Minibinder design against a 2Fe-2S ferredoxin

The target is a 2Fe-2S ferredoxin from Pseudomonadota.

Target sequence: MVSITFIQHNGDEMTIDAEEGRSLMENAIAKGVDGIDADCGGGCACGTCHVFISEAYMDKLSAQDELEDAMLSMRPDREANSRLSCQVQVTEALDGMVVNVPEYQM

Starting binder sequence: RHHHHLRFRWFILRLFVRVVRLVVRLGLSEEGAEEFVEDFEEYLEEILEADDDDDDDPEPNRAIVEEAKRLVRHIIKLIFRRFRRRRRRRRLQ

Structure prediction before any mutation:
Amino acid sequence: MVSITFIQHNGDEMTIDAEEGRSLMENAIAKGVDGIDADCGGGCACGTCHVFISEAYMDKLSAQDELEDAMLSMRPDREANSRLSCQVQVTEALDGMVVNVPEYQM
Amino acid sequence: RHHHHLRFRWFILRLFVRVVRLVVRLGLSEEGAEEFVEDFEEYLEEILEADDDDDDDPEPNRAIVEEAKRLVRHIIKLIFRRFRRRRRRRRLQ
């Protein structure tokens, strides 16, 4: 079991038991986390699954590829810890991870 | 002043994402996607010209449009490169 906590802009927290082998986005949507949409259909092209990853876990994430980087580059709210949650694979290494959900996806 | 350019950037982001999404969803060929992108770029210039009648400094908004043009072409190339690689791998099975 991989425990992941999502923190909304207003400070509301929701901790889920995430399933390994699925993306962070897929887990969030399946467990009813607000503010993350599956509009991309699994192709990194939607821009509606943006999240901020706790810095302690950045080294443990699936690699960010050129397409994800390009999609994030248009976002005015991009930070060093920005990821598209559809591109983050859930593994046991992410147990205890905290994810901040941006106020706006678009 | 900064809020005007920030709002413009979010507006351009929404258009940019919509274009990328449509290229994928419509199943456009690489050539068709490039033509679609040319139309998008012309539309961005029209938006910028219409907005340029304000008293605000136009150069930040110009920079946003130029970056969007660069990124959309880059993303389209990356998307079609990924499609070609997946097709080659399937044939080798």
């Amino acid at each position: 079991m991989v425990s992941i906590t999502f923190i909304q802009h207003n400070g509301d927290e929701m901790t889920i038991d995430a399933e390994e082998g699925r993306s962070l986005m897929e887990n969030a949507i399946a467990k009813g986390v607000d503010g993350i949409d599956a509009d991309c259909g699994g192709g990194c092209a939607c821009g509606t699954c943006h999240v901020f990853i706790s810095e302690a876990y950045m080294d443990k994430l699936s690699a960010q590829d050129e397409l994800e980087d390009a999609m994030l580059s248009m976002r005015p709210d991009r930070e060093a810890n920005s990821r598209l949650s559809c591109q983050v694979q859930v593994t046991e290494a992410l147990d205890g991870m905290v994810v901040n959900v941006p106020e706006y996806q678009m | 002043r900064h809020h005007h350019h920030l709002r413009f950037r979010w507006f351009i982001l929404r258009l940019f994402v919509r274009v990328v999404r449509l290229v994928v969803r419509l199943g456009l060929s690489e050539e068709g996607a490039e033509e679609f992108v040319e139309d998008f770029e012309e539309y961005l210039e029209e938006i910028l010209e219409a907005d340029d009648d304000d008293d605000d400094d136009p150069e930040p908004n110009r920079a946003i449009v130029e970056e969007a043009k660069r990124l959309v072409r880059h993303i389209i190339k990356l998307i079609f490169r990924r499609f070609r690689r997946r097709r080659r791998r399937r044939r080798l099975q």

All structures and binding outcomes here are computed, not measured.

Design 1 is W10Y+L78Y. With these mutations, the binder is predicted to hold the target far more loosely than its parent, the starting sequence. In the parent, Trp10 on helix 1 lies against target Arg75, Pro76, Asp77 and Met106, while Leu78 on helix 3 meets target Glu66 and Leu67. The variant cannot be placed reliably on the target, and neither mutation can be blamed alone.

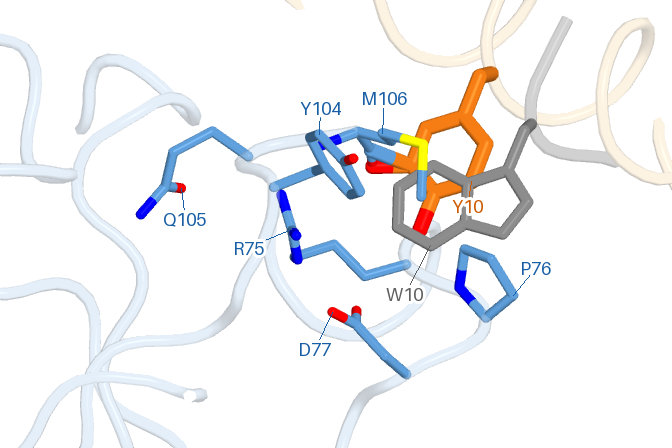
W10Y near target Arg75, Pro76, Asp77 and Met106, with the old side chain gray, the new one orange and target residues blue. In every panel, a dashed line is a polar contact in that particular model; the discussion ignores those that don't recur across predictions.

Design 2 is R9Y+V24I. Versus the parent, it is predicted to be the weaker binder. On helix 1, Tyr9 keeps the contact with target Pro76 and adds a hydrogen bond to the backbone of target Met74, while Ile24 loses a faint contact with target Ala45. Helix 3 also loses some packing against target Ser73 and Leu67, which may outweigh the new bond.

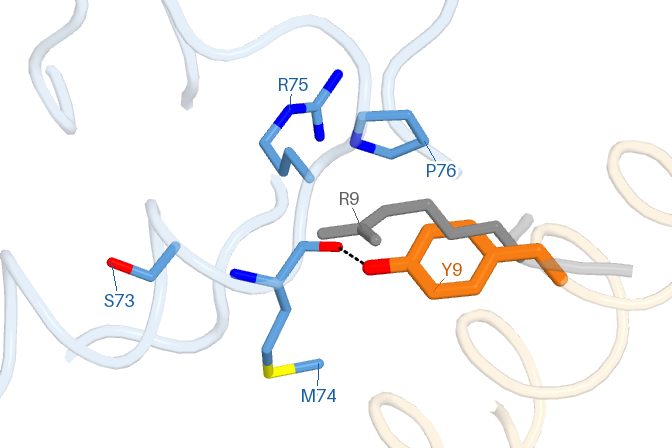
R9Y beside target Met74 and Pro76.

Design 3, L6M+R9M, is expected to associate less readily than the parent. Binder Met9 still rests on target Pro76, but Met6, a turn earlier, only grazes the proline that Leu6 sat against. Binder Ile75 also loses contact with target Leu67. Looser packing may explain the decline.

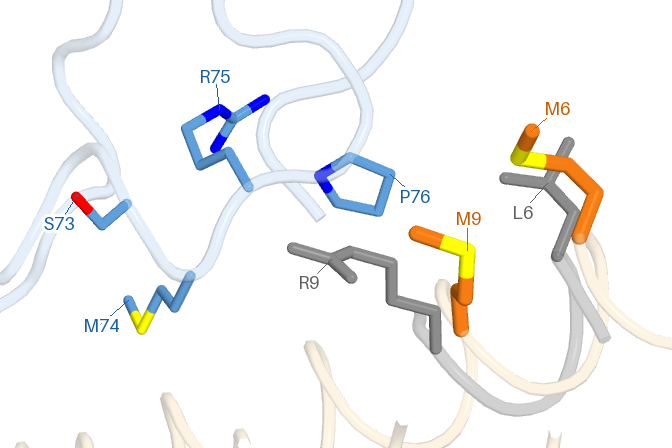
L6M+R9M beside target Met74, Arg75 and Pro76.

Design 4 is F36Y+L71T. Its predicted affinity comes out ahead, and it becomes the parent. On helix 3, Leu71 touched target Ser73 and Met74, whereas the smaller Thr71 sits against Ala70 and Met74. Binder position 36, on helix 2, has no lasting target contact before or after. A better fit of threonine against the target helix is plausible, though neither mutation is tested alone.

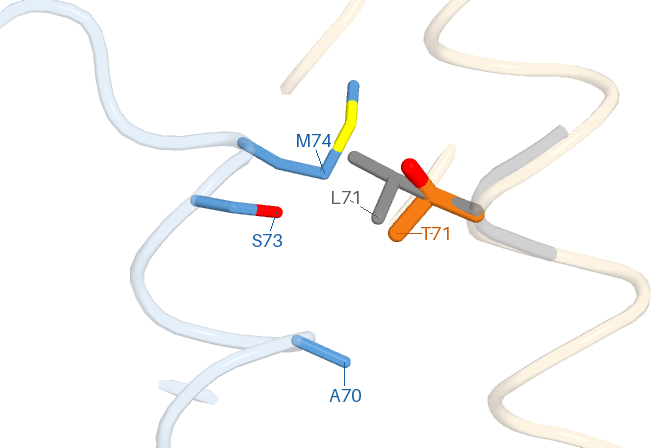
L71T beside target Ala70, Ser73 and Met74.

Design 5 introduces L6Y+V17M, and predicted binding holds steady. Binder Tyr6 meets target Pro76 as leucine did. On helix 1, Val17 touched target Met106, and the longer Met17 also reaches Cys46, Gly47 and Met71. The wider contact brings no clear gain, so the parent stays.

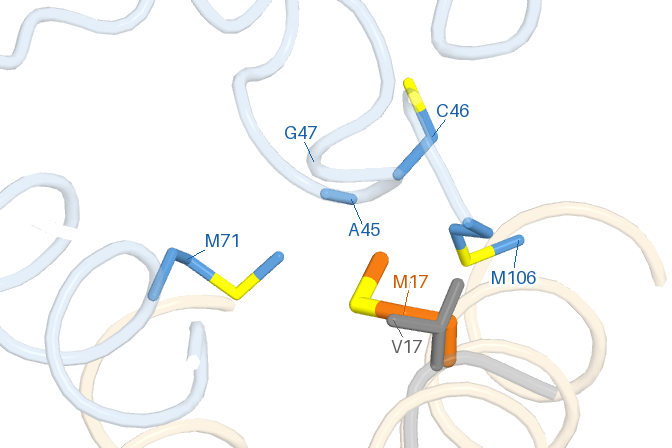
V17M among target Cys46, Gly47, Met71 and Met106.

Design 6 is R21Q. Once it is made, the binder is predicted to bind about as before. Arg21 on helix 1 formed a salt bridge with target Asp39, while the neutral Gln21 lies against target Cys46, as binder Val17 now does too. The new packing may offset the lost charge pair. The mutation is not kept.

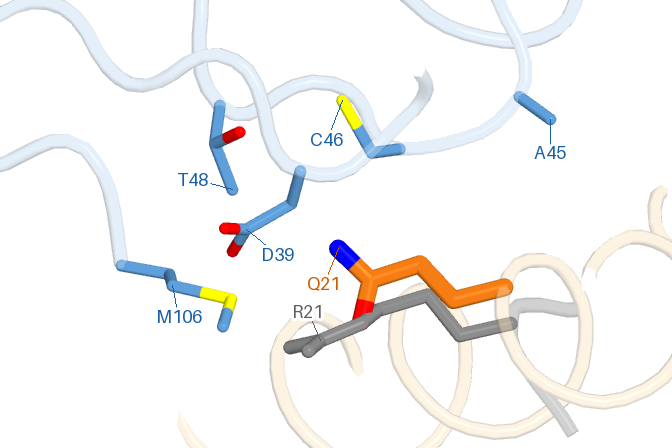
R21Q near target Asp39 and Cys46.

Design 7, R14I+H74A, is modelled as a weaker binder than the parent. Ile14 on helix 1 preserves the arginine's contact with target Met106. On helix 3, His74 leaned on target Glu66 and hydrogen bonded to it, and the short alanine does neither. That loss is a possible cause, but R14I may contribute.

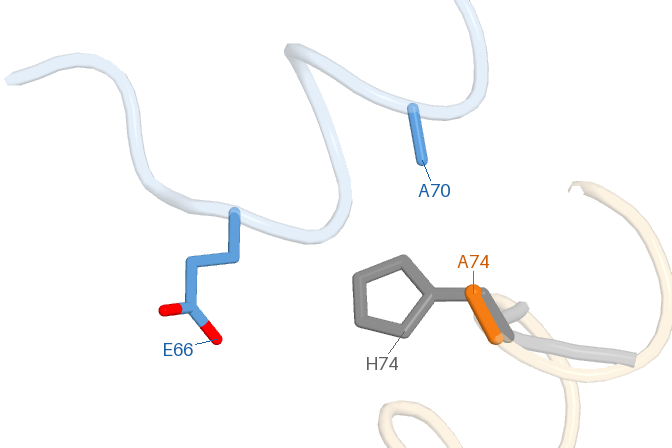
H74A near target Glu66 and Ala70.

Design 8, I75D, is predicted to associate far less readily than the parent. Ile75 on helix 3 sat against target Leu67, Ala70 and Met71, and with aspartate no dependable bound arrangement emerges. The likely reason is the cost of burying a negative charge on this hydrophobic patch.

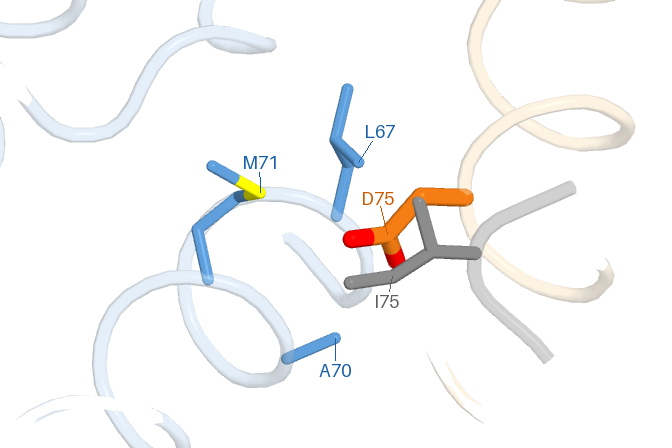
I75D facing target Leu67, Ala70 and Met71.

Design 9 is I75V. Set against the parent, its computed affinity comes out ahead, and the mutation is carried forward. Binder Val75 touches target Leu67, Ala70 and Met71 just as isoleucine did, so the contacts alone do not explain the gain. Valine is still branched and hydrophobic but a carbon smaller, and it may fit with less crowding.

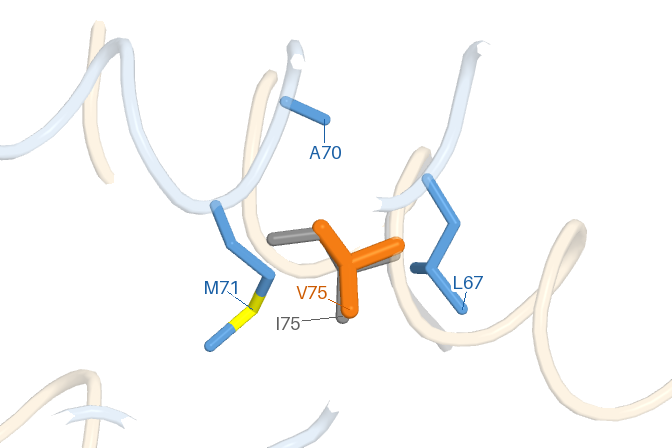
I75V facing target Leu67, Ala70 and Met71.

Design 10 introduces F16L+H74F, and predicted binding declines sharply. Leu16 on helix 1 still meets target Met71 and Met74, but without the aromatic ring that often suits methionine. Binder Phe74 touches target Glu66 and Ala70 but lacks the histidine's hydrogen bond, and binder Val75 loses its contact with Ala70. Either mutation could be responsible, and new contacts from binder Arg9, Leu13 and Arg21 do not compensate.

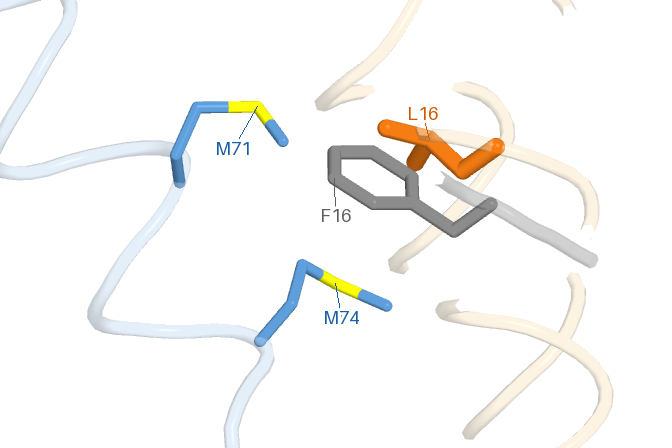
F16L beside target Met71 and Met74.

Design 11 is V24R. With it in place, the binder is expected to bind much as before. Binder Val24 only brushed target Ala45, and Arg24 only brushes Cys44 and Ala45, suggesting a peripheral position. The hydrogen bond from binder His74 to target Glu66 disappears at no evident cost. The parent is unchanged.

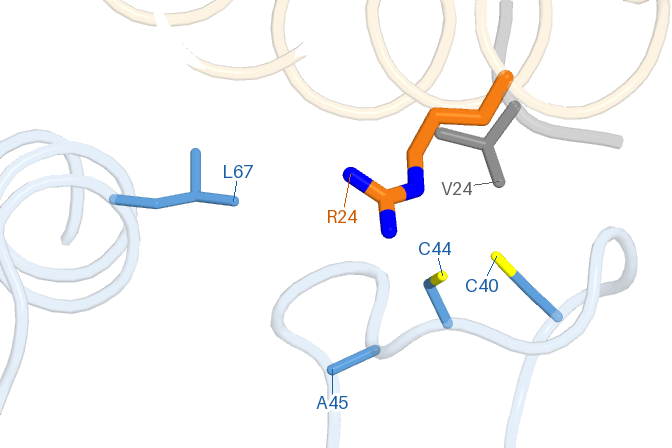
V24R near target Cys44 and Ala45.

Design 12 is R9L. Versus the parent, it is predicted to be a much weaker binder. Leu9 keeps the contact with target Pro76, while binder His74 comes away from target Glu66 entirely. The local contacts do not explain so large a drop, but every replacement of Arg9 tried, alone or paired, fares worse. Its positive charge may suit this acidic target.

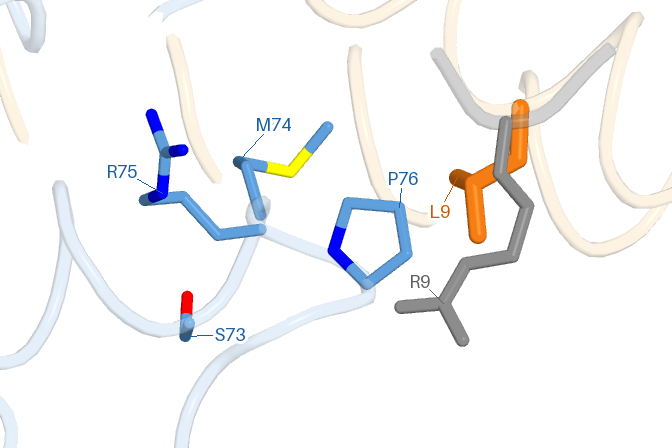
R9L beside target Met74, Arg75 and Pro76.

Design 13, R14Y, is computed to associate about as readily as the parent and is not kept. Binder Tyr14 lies against target Met106 as arginine did. This contact seems to depend on a packing surface more than on charge.

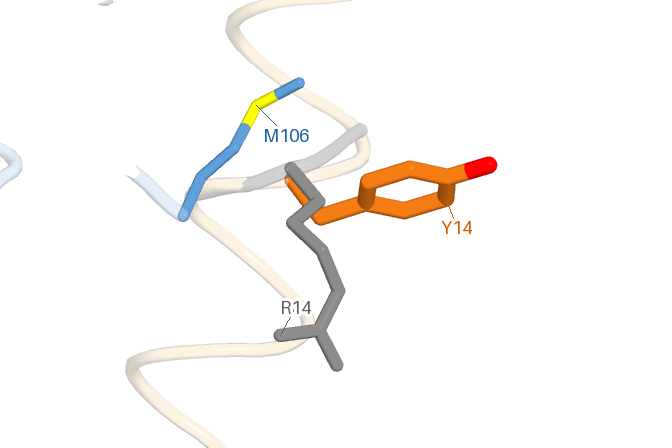
R14Y beside target Met106.

Design 14 is R25H+R82A. Its predicted affinity comes out about even, and the parent stays. Position 25 on helix 1 trades a glancing contact with target Cys40 for one with Asp39. On helix 3, Ala82 gives up the arginine's salt bridge to target Asp65, which therefore appears dispensable.

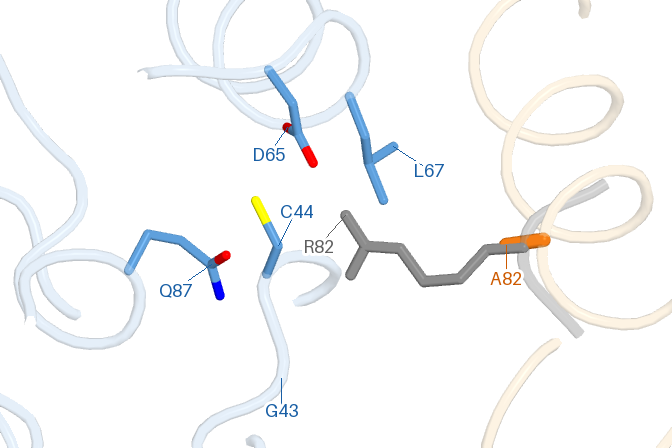
R82A near target Asp65 and Leu67.

Design 15 introduces V17L+E67K, and predicted binding improves, making it the parent. Binder Val17 had no persistent contact in the previous parent, whereas Leu17 reaches target Gly47 and Met106. On helix 3, Glu67 only skimmed target Ser73 and Met74, but Lys67 rests on Ser73 and hydrogen bonds to its backbone. Binder Val20 loses contact with target Ala45. The added packing, the hydrogen bond and the charge reversal may each help, but their effects are not separated.

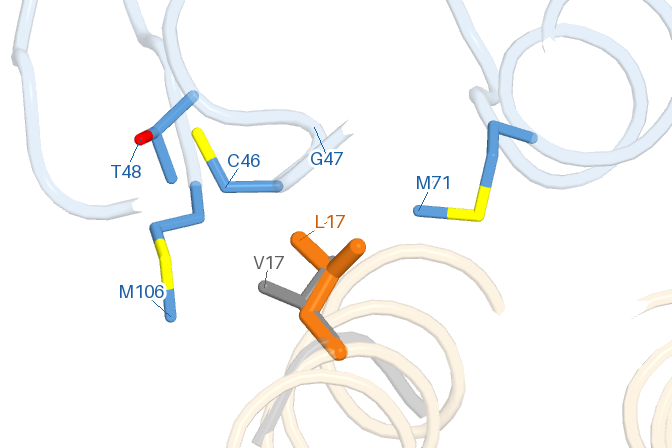
V17L near target Gly47, Met71 and Met106.

Design 16 is D51V+K77R. With both mutations, the binder is predicted to bind about as before, and neither is kept. Position 51 on helix 2 and position 77 on helix 3 make no stable target contact in either form. A salt bridge appears between binder Arg81 and target Glu66 without a clear benefit.

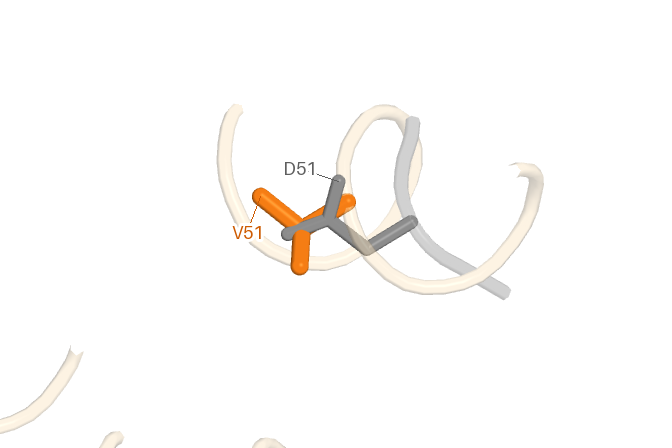
D51V, with no target residue close enough to draw.

Design 17, E31A+H74L, is expected to be about as good a binder as the parent, which is retained. Position 31 on helix 2 stays out of steady contact. Binder Leu74 gives up the histidine's hydrogen bond and packing with target Glu66 and settles against target Ala70. The hydrogen bond thus seems replaceable, at least in this parent.

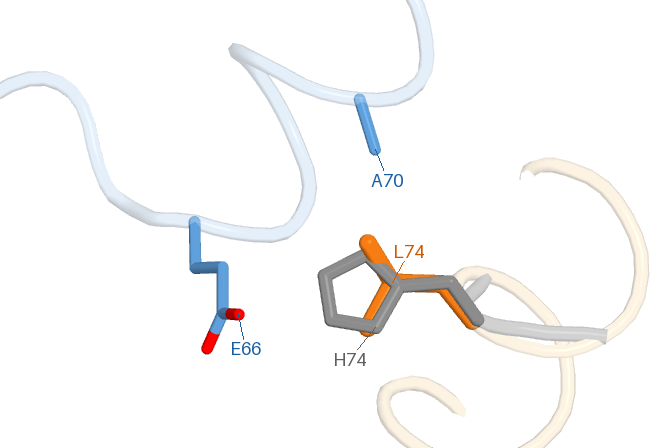
H74L near target Glu66 and Ala70.

The best overall is design 15, which carries V17L+F36Y+E67K+L71T+I75V. It is predicted to bind far better than the starting sequence, with a confidently modelled interface.

Final binder sequence: RHHHHLRFRWFILRLFLRVVRLVVRLGLSEEGAEEYVEDFEEYLEEILEADDDDDDDPEPNRAIVEKAKRTVRHVIKLIFRRFRRRRRRRRLQ

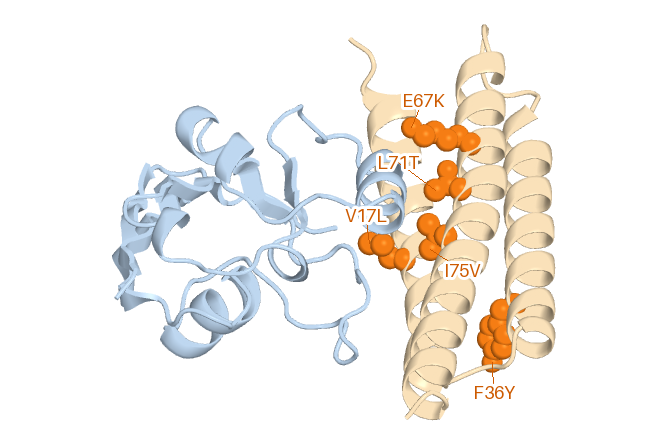
The final complex, with the target pale blue, the binder pale orange and side chains that differ from the start as orange spheres.

The predictions favor a largely hydrophobic face built from binder helices 1 and 3. On helix 1, Trp10 covers target Arg75 to Asp77 and Met106, Leu13 and Phe16 gather around target Met74, and Leu17 reaches target Gly47 and Met106. Arginine is preferred at binder position 9. Trp10 and Phe16 are safest left in place, though each is changed only alongside another mutation.

On helix 3, the predictions favor a small hydrophobic residue at position 75, with valine ahead of isoleucine, facing target Leu67, Ala70 and Met71. Binder Leu78 and Ile79 continue that packing, and the compact Thr71 and hydrogen-bonding Lys67 each belong to a favorable pair of mutations. Binder position 74 accepts histidine or leucine, while positions 14, 21, 24, 25 and 82 show some tolerance. The clearest things to avoid in the binder are aspartate at 75 and the loss of Arg9, followed with less certainty by alanine or phenylalanine at 74.